User: The target is acyl carrier protein phosphodiesterase from Cyanophyceae.

Target sequence: MNWLAHLLLAKPDVESRLGNLLGDLVKGRERRNLPAQFQLGLQCHQAIDSYTDSHWIVKRSKQRIRANYLRFSGILVDVFYDHLLAQNWHHYSALSLSDFTTQVYSSFTDYLEQIPLRASLIIRRMIQEDWLGSYQSFWGIETTLQRISWRITRRTNCCCDLTPAINELKEQYFEFEQDFREFFPQLTKHIQSWNFSH

Starting antibody Fv, numbered sequentially along each chain: VH: EVQLVESGGGLVQPGGSLRLSCAASGFTFSDYIMHWVRQAPGKGLEWVSAITHSGSFTYYADSVKGRFTISRDNSKNTLYLQMNSLRAEDTAVYYCARRNIGPGDGTRGFDVWGQGTLVTVSS VL: DIQMTQSPSSLSASVGDRVTITCQASQDIHKYLNWYQQKPGKAPKLLIYDADTLQTGVPSRFSGSGSGTDFTFTISSLQPEDIATYYCQQFLDYPSTFGQGTKVEIK

Backbone model:
């Protein structure tokens, strides 16, 4: 799952939500150096990804992706599922998407100096440009794939452009939507149980 | 061609109200975060306000908070600035500006500006 | 709010001269600084974004450098059409803020 799902499924406190995002923004051993208040959210991030990556429905969605994207199929399904979450938001939250994102963005403002600088700068951009709200549109998903491609290219010196992969979503939209509708309630139930135990 | 055209400026008394419009053409308006920037006669640039592409979030300079309201109508490709409780220090040329789009994690500058519309607040 | 201080407030130079303008931020803004040119009676024009990246269509005689709090804008060989006021702008955070401007004139 991508950032919208992680924020929805996290405990509603700022530390849990930030910890969830930090799971994508901070890699490797640097995670151990994160302040203690974010560690539970980081564990929740790992629980979400572990359950998602092992789920048979998610594997079915990955198999819909053409072979030329094979090593990125996980990233692509995560992004596509956040689009489908945003499009079907009223089924999964009592708050409107804009009310939810307002609450989340507002809560982060006082915490940006307590997280690693690079993560802080990325979260400032997310808030300034309303990335989570943009997930509702194909333009927002294309832009998200551009940002992911840019980060992969800079990290690996490999030319990577995932932007055309939006066509995988468009060509099989109803199949991905059916997969998401079957999967996401199961993930929600699993993470609710996880949150209760931790 | 990509174009922004402001209108609605004029002479207004202190305490009065005025609504500025900015008509966009040549690009997909709903894809862009839009801004207002003003410049008092003979002075520098002052950022005034911003609105996200959907209109869900708005931001204001402290000098205008509570008096000015930014809005947009994506179906009409138009940005607005409602200015209430106007003061002499609000006298300026008001520009609308488009925030640039691009890949990466950095911020961007304003790549397209209108020609501006003059607001004069005077008795 | 992040304050931006430009130096000098004005300068005069001859055609062909190298011109340097500096901009100092009141706190660390990394590379989130833009440079604009405003010719008399015209709207501002973006020249440089992210401290050192040249906007498409801008002549290569314009350049920018710096990070953190200290930034430099350079015109390598001043041309008559470069008579303008130049502004730096930080966009790390809302509210965005501009420097007070530097007026460039020909001797």
């Amino acid at each position: 799952m991508n950032w919208l799902a992680h924020l929805l499924l996290a405990k509603p406190d700022v530390e849990s939500r930030l910890g969830n995002l930090l799971g994508d923004l901070v890699k490797g051993r640097e995670r151990r150096n994160l302040p203690a208040q974010f560690q539970l959210g980081l564990q929740c991030h790992q629980a979400i990804d572990s359950y998602t990556d092992s789920h048979w429905i998610v594997k079915r969605s990955k198999q819909r992706i053409r072979a030329n994207y094979l090593r990125f199929s996980g990233i692509l399904v995560d992004v596509f599922y956040d689009h489908l979450l945003a499009q079907n938001w009223h089924h999964y939250s009592a708050l409107s998407l804009s009310d939810f994102t307002t609450q989340v963005y507002s809560s982060f403002t006082d915490y940006l100096e307590q997280i690693p600088l690079r993560a802080s700068l990325i979260i400032r951009r997310m808030i300034q440009e309303d990335w989570l709200g943009s997930y509702q549109s194909f333009w927002g998903i294309e832009t998200t794939l551009q940002r992911i491609s840019w980060r992969i290219t800079r990290r690996t010196n490999c030319c990577c452009d995932l932007t055309p992969a939006i066509n995988e979503l468009k060509e099989q939209y109803f199949e991905f939507e059916q997969d998401f509708r079957e999967f996401f309630p199961q993930l929600t139930k699993h993470i609710q149980s996880w949150n209760f135990s931790h | 061609e990509v174009q922004l055209v402001e209108s609605g400026g004029g002479l207004v008394q202190p305490g009065g109200s005025l609504r500025l419009s900015c008509a966009a053409s040549g690009f997909t308006f709903s894809d862009y975060i839009m801004h207002w920037v003003r410049q008092a006669p003979g002075k520098g640039l002052e950022w005034v306000s911003a609105i996200t592409h959907s209109g869900s979030f708005t931001y204001y300079a402290d000098s205008v908070k509570g008096r000015f309201t930014i809005s947009r109508d994506n179906s009409k490709n138009t940005l607005y600035l409602q200015m209430n409780s106007l003061r002499a220090e609000d006298t300026a040329v008001y520009y609308c500006a488009r925030r640039n789009i691009g890949p990466g994690d950095g911020t961007r500058g304003f790549d397209v500006w209108g020609q501006g519309t003059l607001v004069t607040v005077s008795s | 709010d992040i304050q931006m201080t430009q130096s000098p407030s004005s300068l005069s130079a001859s055609v062909g001269d190298r011109v340097t303008i500096t901009c100092q931020a009141s706190q660390d803004i990394h590379k989130y600084l833009n440079w604009y040119q405003q010719k008399p009676g015209k709207a501002p024009k973006l020249l440089i974004y992210d401290a050192d990246t040249l906007q498409t269509g801008v002549p290569s005689r314009f350049s920018g450098s710096g990070s953190g709090t200290d930034f430099t804008f350079t015109i390598s060989s001043l041309q008559p059409e470069d008579i303008a006021t130049y502004y730096c702008q930080q966009f790390l955070d809302y509210p965005s803020t501009f420097g007070q401007g530097t007026k460039v004139e020909i001797k």

Model: All structures and binding changes here come from computational prediction, not measurement.

User: Does heavy-chain I33->V + T52->V + F57->W + Y59->I bring about stronger binding than that of the starting design?

Model: No, predicted binding weakens sharply. In the starting design, heavy-chain I33 rests against target E129, and heavy-chain F57 nestles among target T101, T102, Y105 and D130. Heavy-chain T52 and Y59 only graze the target's 127–130 stretch. The variant has no reliable placement, so its contacts are unknown. Tryptophan may be too bulky for the phenylalanine's site, but any of the four mutations could be responsible.

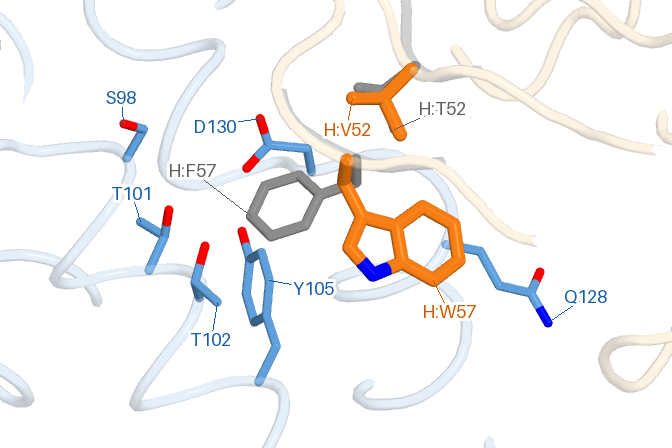
Heavy-chain F57->W and T52->V are overlaid on the earlier pose near target T101, Y105 and D130, with old side chains gray, new ones orange and target residues blue. The close-ups each come from a single predicted structure, whose polar contacts are dashed; the text counts only contacts that most of the models share.

User: Should I expect heavy-chain S54->R to leave binding intact, or change it?

Model: Expect a change for the worse. The serine in CDR-H2 just brushes target D130. Arginine reaches further, hydrogen bonding to the backbone of target G133 and lying against Q136. Those added contacts don't explain the decline, though confining a long, charged side chain may cost more than they return.

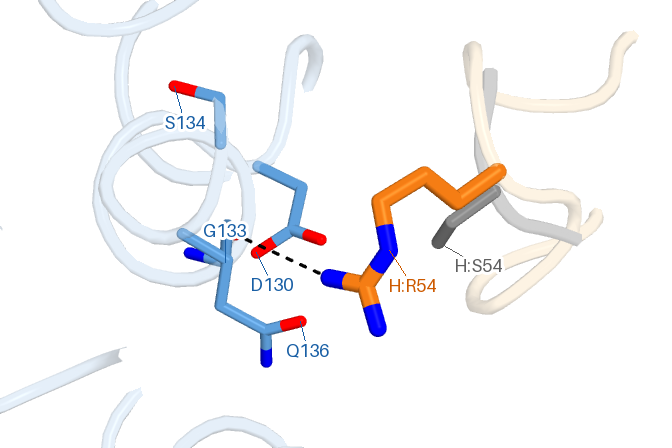
Heavy-chain S54->R is shown with target D130, G133, S134 and Q136.

User: Is binding diminished in the heavy-chain I101->V variant?

Model: No, it is predicted to be undiminished. Both side chains sit against target W139 from CDR-H3, so isoleucine's extra carbon seems dispensable. With no gain, the starting design remains the running best.

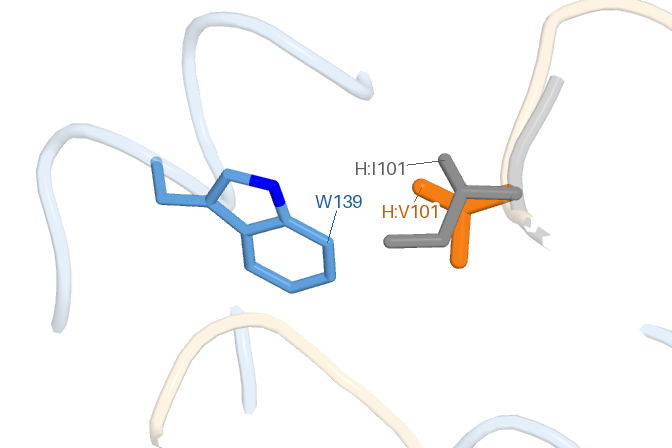
Heavy-chain I101->V is shown beside target W139.

User: Does heavy-chain D105->N give stronger binding than the running best?

Model: No, modelled binding weakens. The aspartate touches target I122 and uses its backbone to hydrogen bond with target R125, while asparagine keeps no consistent contact. The two are similar in shape, so the negative charge may help hold CDR-H3 against this arginine-rich surface.

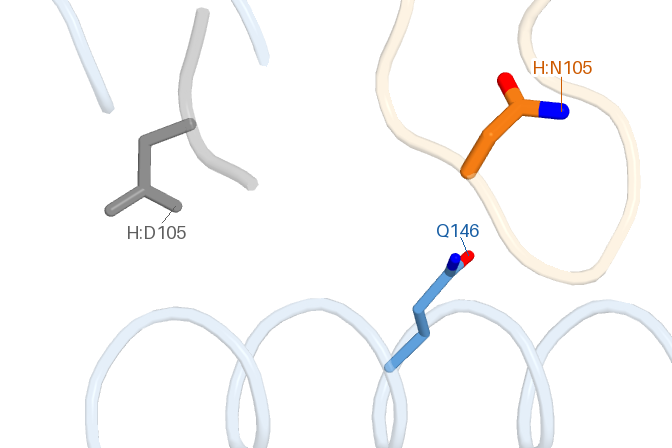
Heavy-chain D105->N is shown near target Q146, with the old binder overlaid on the new pose.

User: Would heavy-chain G106->E leave binding intact, or change it?

Model: It changes it for the worse, by prediction. Glycine's backbone hydrogen bond to target R125 disappears, and glutamate merely skims R125 and W150. Heavy-chain D105 gains a salt bridge with target R118, and heavy-chain R108 no longer sits near the like charge of target R125, but neither compensates. The loop may need glycine's flexibility here.

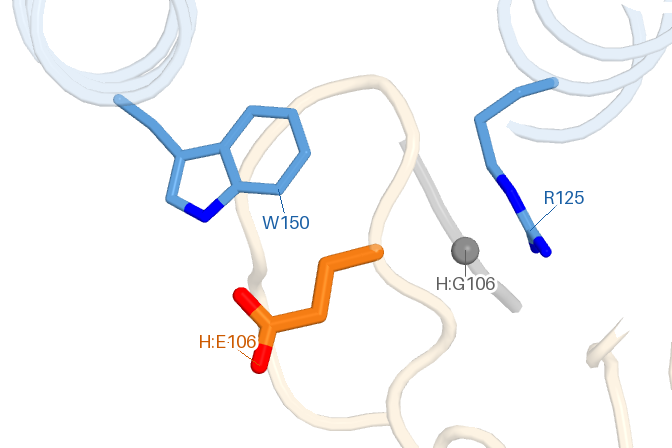
Heavy-chain G106->E is shown with target R125 and W150.

User: Is binding diminished with light-chain Y32->K?

Model: Yes, the predicted loss is large. Tyrosine and lysine both lie against target L121. CDR-H3 even gains contacts: backbone hydrogen bonds from heavy-chain G102 and G104 to target R125, and a salt bridge from heavy-chain D105 to target R118. The contacts don't account for the drop, although a slender lysine may cover the leucine less well than a flat ring.

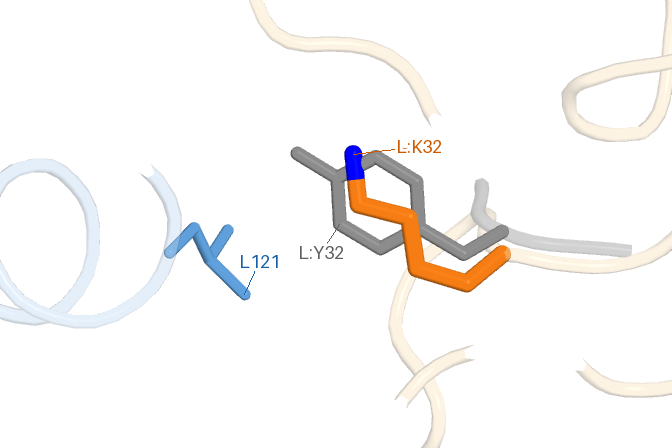
Light-chain Y32->K is shown beside target L121.

User: Does heavy-chain D31->H bring about stronger binding?

Model: Yes, stronger binding is predicted. The aspartate in CDR-H1 already touches target W139, and histidine keeps that contact while adding a hydrogen bond to it. A polar ring plausibly suits the tryptophan better than a carboxylate does. The like-charge encounter between heavy-chain R108 and target R125 also goes away. This design becomes the running best.

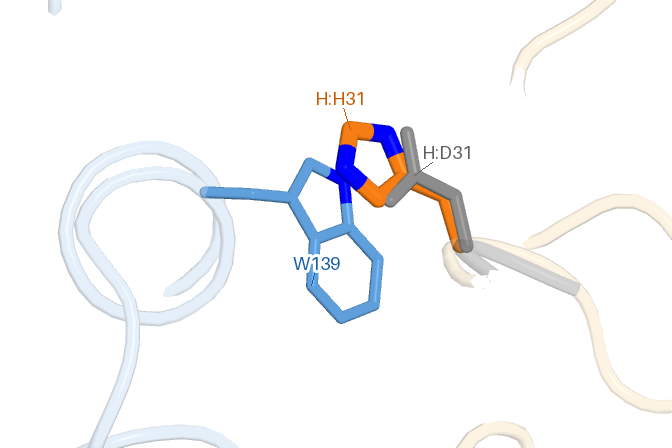
Heavy-chain D31->H is shown beside target W139.

User: With that in place, should I expect heavy-chain I101->H to leave binding intact, or change it?

Model: Expect it to stay intact. In the running best, the isoleucine only grazes target E129, and histidine has an equally faint contact with target W139. Neither appears to contribute much here, and the mutation is not kept.

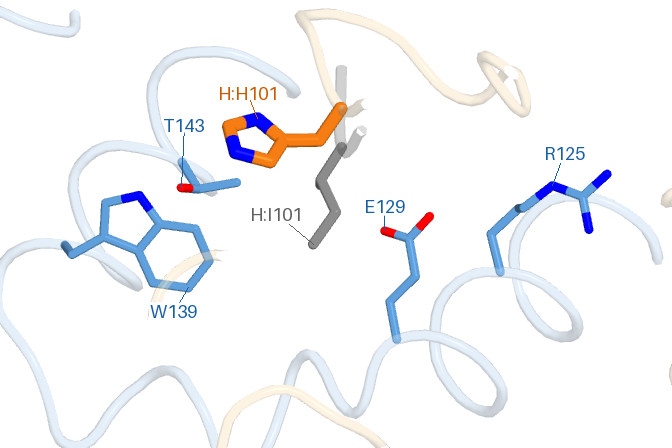
Heavy-chain I101->H is shown among target R125, E129, W139 and T143.

User: Is binding diminished by heavy-chain I33->T + F57->Y together with light-chain H30->L + Y94->R?

Model: Yes, greatly diminished in the prediction. All four original residues touch the target: heavy-chain I33 at E129, heavy-chain F57 around Y105, light-chain H30 at L117 and L121, and light-chain Y94 at Q128. The variant finds no dependable pose, so no single mutation can be blamed. It does share changes at heavy-chain 33 and 57 with the earlier four-mutation design, which suggests caution there.

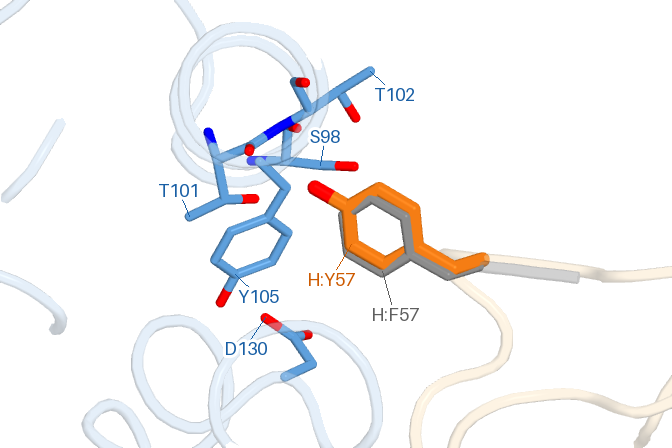
Heavy-chain F57->Y is overlaid on the earlier pose near target T101, T102, Y105 and D130.

User: Does light-chain D93->E bind more strongly than the running best?

Model: No, its computed binding matches the running best. Either acid forms a salt bridge from CDR-L3 to target R124, whose flexible side chain can probably accommodate both lengths. The aspartate stays.

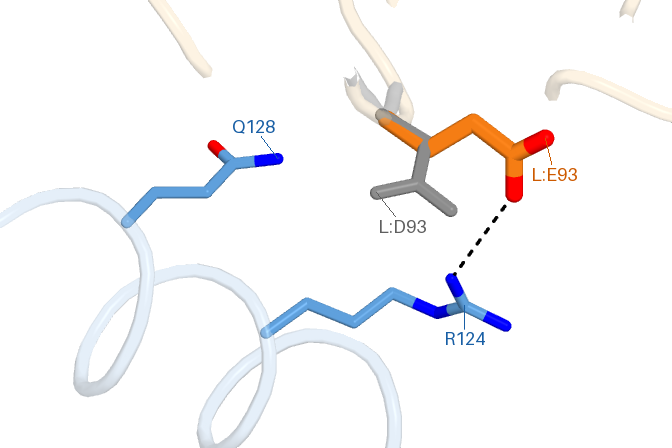
Light-chain D93->E is shown with target R124 and Q128.

User: Would heavy-chain S56->V leave binding intact, or change it?

Model: It changes it for the better, according to the prediction. Serine makes only glancing contact with target S98 and D130, whereas valine settles against S98. Its branched, nonpolar side chain probably fills a little space beside heavy-chain F57. The running best now carries heavy-chain D31->H + S56->V.

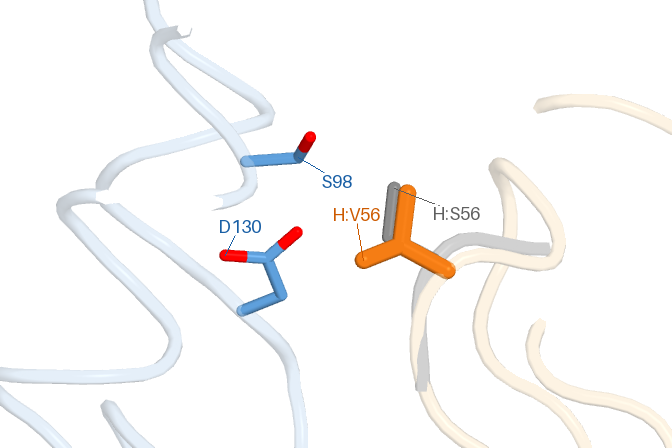
Heavy-chain S56->V is shown with target S98 and D130.

User: Is binding diminished with heavy-chain R99->K + I101->H + G102->Y and light-chain Y32->R?

Model: No, it is predicted to be enhanced, and all four mutations enter the running best. Heavy-chain R99 has a salt bridge with target E129 but also sits near the positive target R125, and lysine gives up both. Heavy-chain 101 and 102, previously without lasting contacts, now engage: H101 hydrogen bonds to target Q146, and the Y102 backbone to target R125. Light-chain R32 rests on target L121, as the tyrosine does.

Elsewhere, heavy-chain P103 moves from target W150 to Q146, light-chain L92 gains contact with target R124, and heavy-chain V56 loses its contact with target S98. CDR-H3 seems to settle into a new fit, but the credit belongs to the group. Heavy-chain I101->H is neutral alone, and light-chain Y32->R is never tested separately.

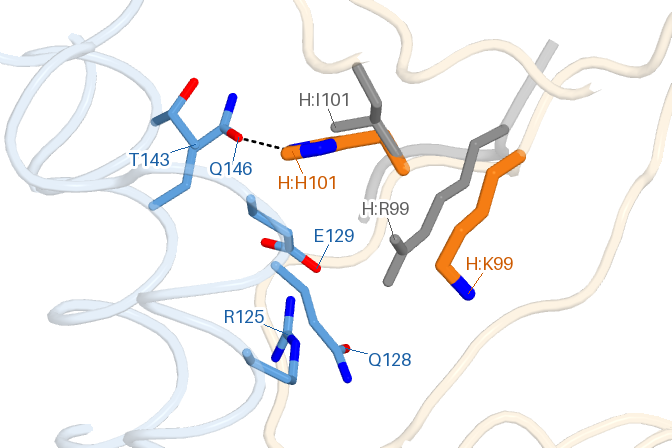
Heavy-chain R99->K and I101->H are shown with target R125, E129 and Q146.

User: On this background, does light-chain D93->E bring about stronger binding?

Model: No, predicted binding is again level with the running best. The salt bridge to target R124 persists with either residue, reinforcing the idea that side-chain length matters little here. The mutation is not kept.

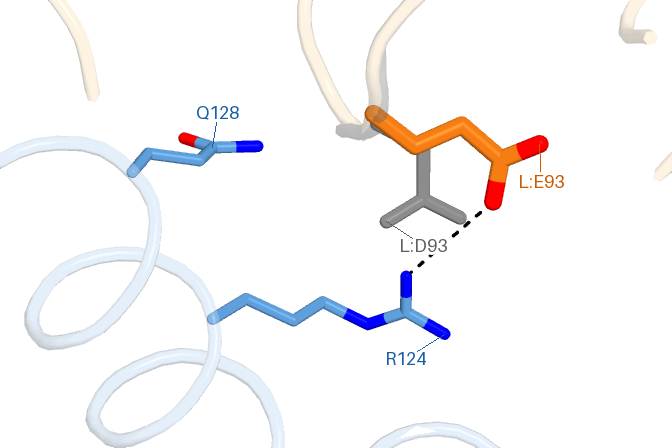
Light-chain D93->E is shown beside target R124 and Q128.

User: Should I expect heavy-chain T52->D to leave binding intact, or change it?

Model: Expect a large change for the worse. Threonine only lightly touches target Q128 and D130, yet the aspartate variant cannot be placed with confidence. A negative charge near target E129 and D130 could be repelled, or the threonine may support the shape of CDR-H2. A faint contact does not mean a position is free to change.

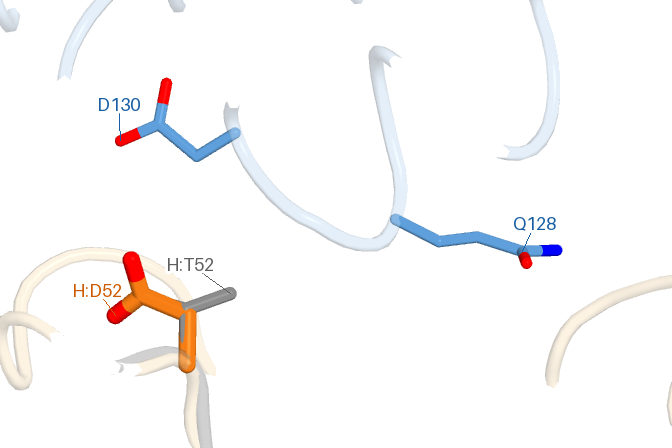
Heavy-chain T52->D is overlaid on the earlier pose near target Q128 and D130.

User: Is binding diminished by heavy-chain F57->R + Y59->T + Y102->R with light-chain L92->G?

Model: Yes, modelled binding falls steeply. The mutations remove the heavy-chain F57 ring from its site by target Y105, and the light-chain L92 side chain from beside target R124. They also replace heavy-chain Y59, which skims target I127 and Q128, and heavy-chain Y102, whose backbone bonds to target R125. No trustworthy pose emerges. Lost nonpolar contact is a plausible cause, but the four effects can't be separated.

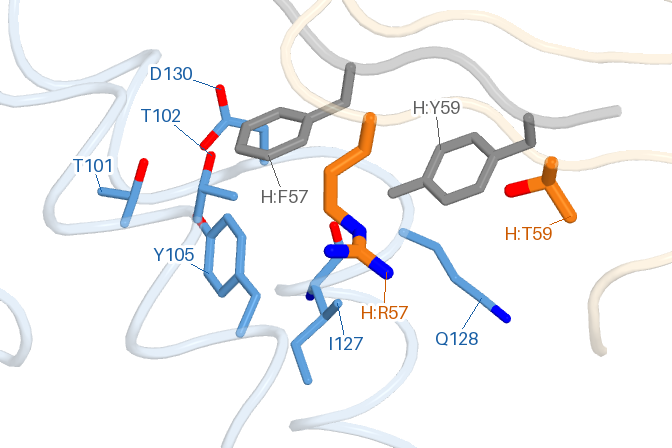
Heavy-chain F57->R and Y59->T are shown with target T101, T102, Y105, I127, Q128 and D130.

User: Does heavy-chain I33->R give stronger binding than the running best?

Model: No, predicted binding weakens markedly. Arginine keeps isoleucine's contact with target E129 and adds a salt bridge to it, so the contacts alone don't explain the result. Every design that changes this position fares badly, and this one isolates it. Isoleucine's particular size and nonpolar shape may matter more than charge pairing.

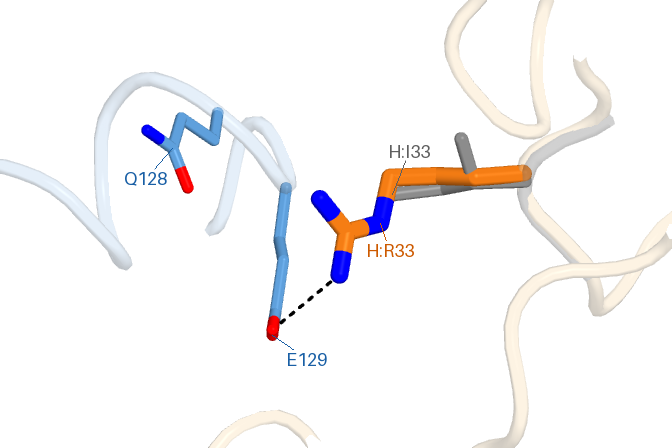
Heavy-chain I33->R is shown with target Q128 and E129.

User: Would heavy-chain S54->N leave binding intact, or change it?

Model: It is predicted to leave it intact. Asparagine brushes target D130 just as serine does. Given the earlier decline with arginine, this position seems to prefer a small, neutral side chain. The serine stays.

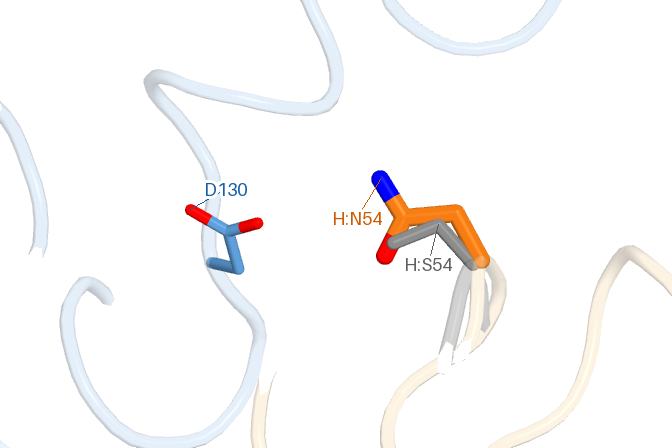
Heavy-chain S54->N is shown beside target D130.

User: Which design is best overall, and what does this target want from a binder?

Model: The best carries heavy-chain D31->H + S56->V + R99->K + I101->H + G102->Y and light-chain Y32->R. It has a confidently modelled interface and is predicted to bind far better than the start.

Its sequence is: VH: EVQLVESGGGLVQPGGSLRLSCAASGFTFSHYIMHWVRQAPGKGLEWVSAITHSGVFTYYADSVKGRFTISRDNSKNTLYLQMNSLRAEDTAVYYCARKNHYPGDGTRGFDVWGQGTLVTVSS VL: DIQMTQSPSSLSASVGDRVTITCQASQDIHKRLNWYQQKPGKAPKLLIYDADTLQTGVPSRFSGSGSGTDFTFTISSLQPEDIATYYCQQFLDYPSTFGQGTKVEIK

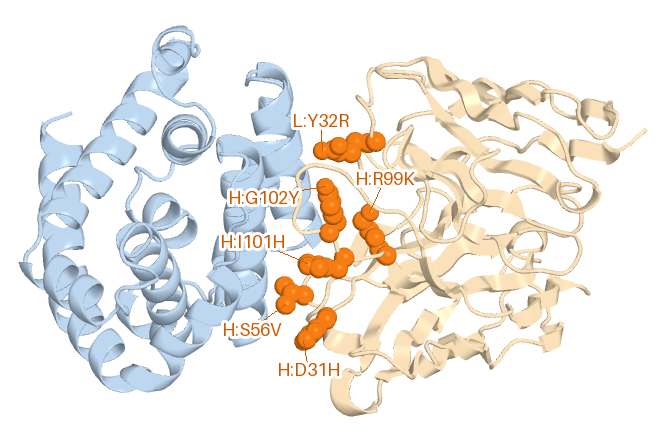
The whole final complex is shown with the target pale blue, the binder pale orange and the side chains that differ from the start as orange spheres.

The predictions favor a polar ring at heavy-chain 31, where histidine touches and hydrogen bonds to target W139, with heavy-chain H53 alongside. They favor keeping heavy-chain I33 against target E129, and heavy-chain F57 among target T101, T102, Y105 and D130, though F57 is only ever changed in groups. Valine is preferred to serine at heavy-chain 56, even if its contact does not persist.

In CDR-H3, the favored arrangement has heavy-chain H101 hydrogen bonding to target Q146, P103 against target Q146 and R147, and the Y102 and G104 backbones bonding to target R125. Heavy-chain D105 ends up against target W150 and paired with R151, so that acid is worth keeping, as is the neighboring G106.

On the light chain, H30 and R32 cover target L121, with H30 also reaching target L117. Light-chain L92 and Y94 meet target Q128, and either acid at light-chain 93 pairs with target R124.

The predictions disfavor arginine at heavy-chain 33 or 54, aspartate at heavy-chain 52, asparagine at heavy-chain 105, glutamate at heavy-chain 106 and lysine at light-chain 32. Several of these add a salt bridge or hydrogen bond and still lose ground, so a new polar contact is not enough reason to keep a mutation.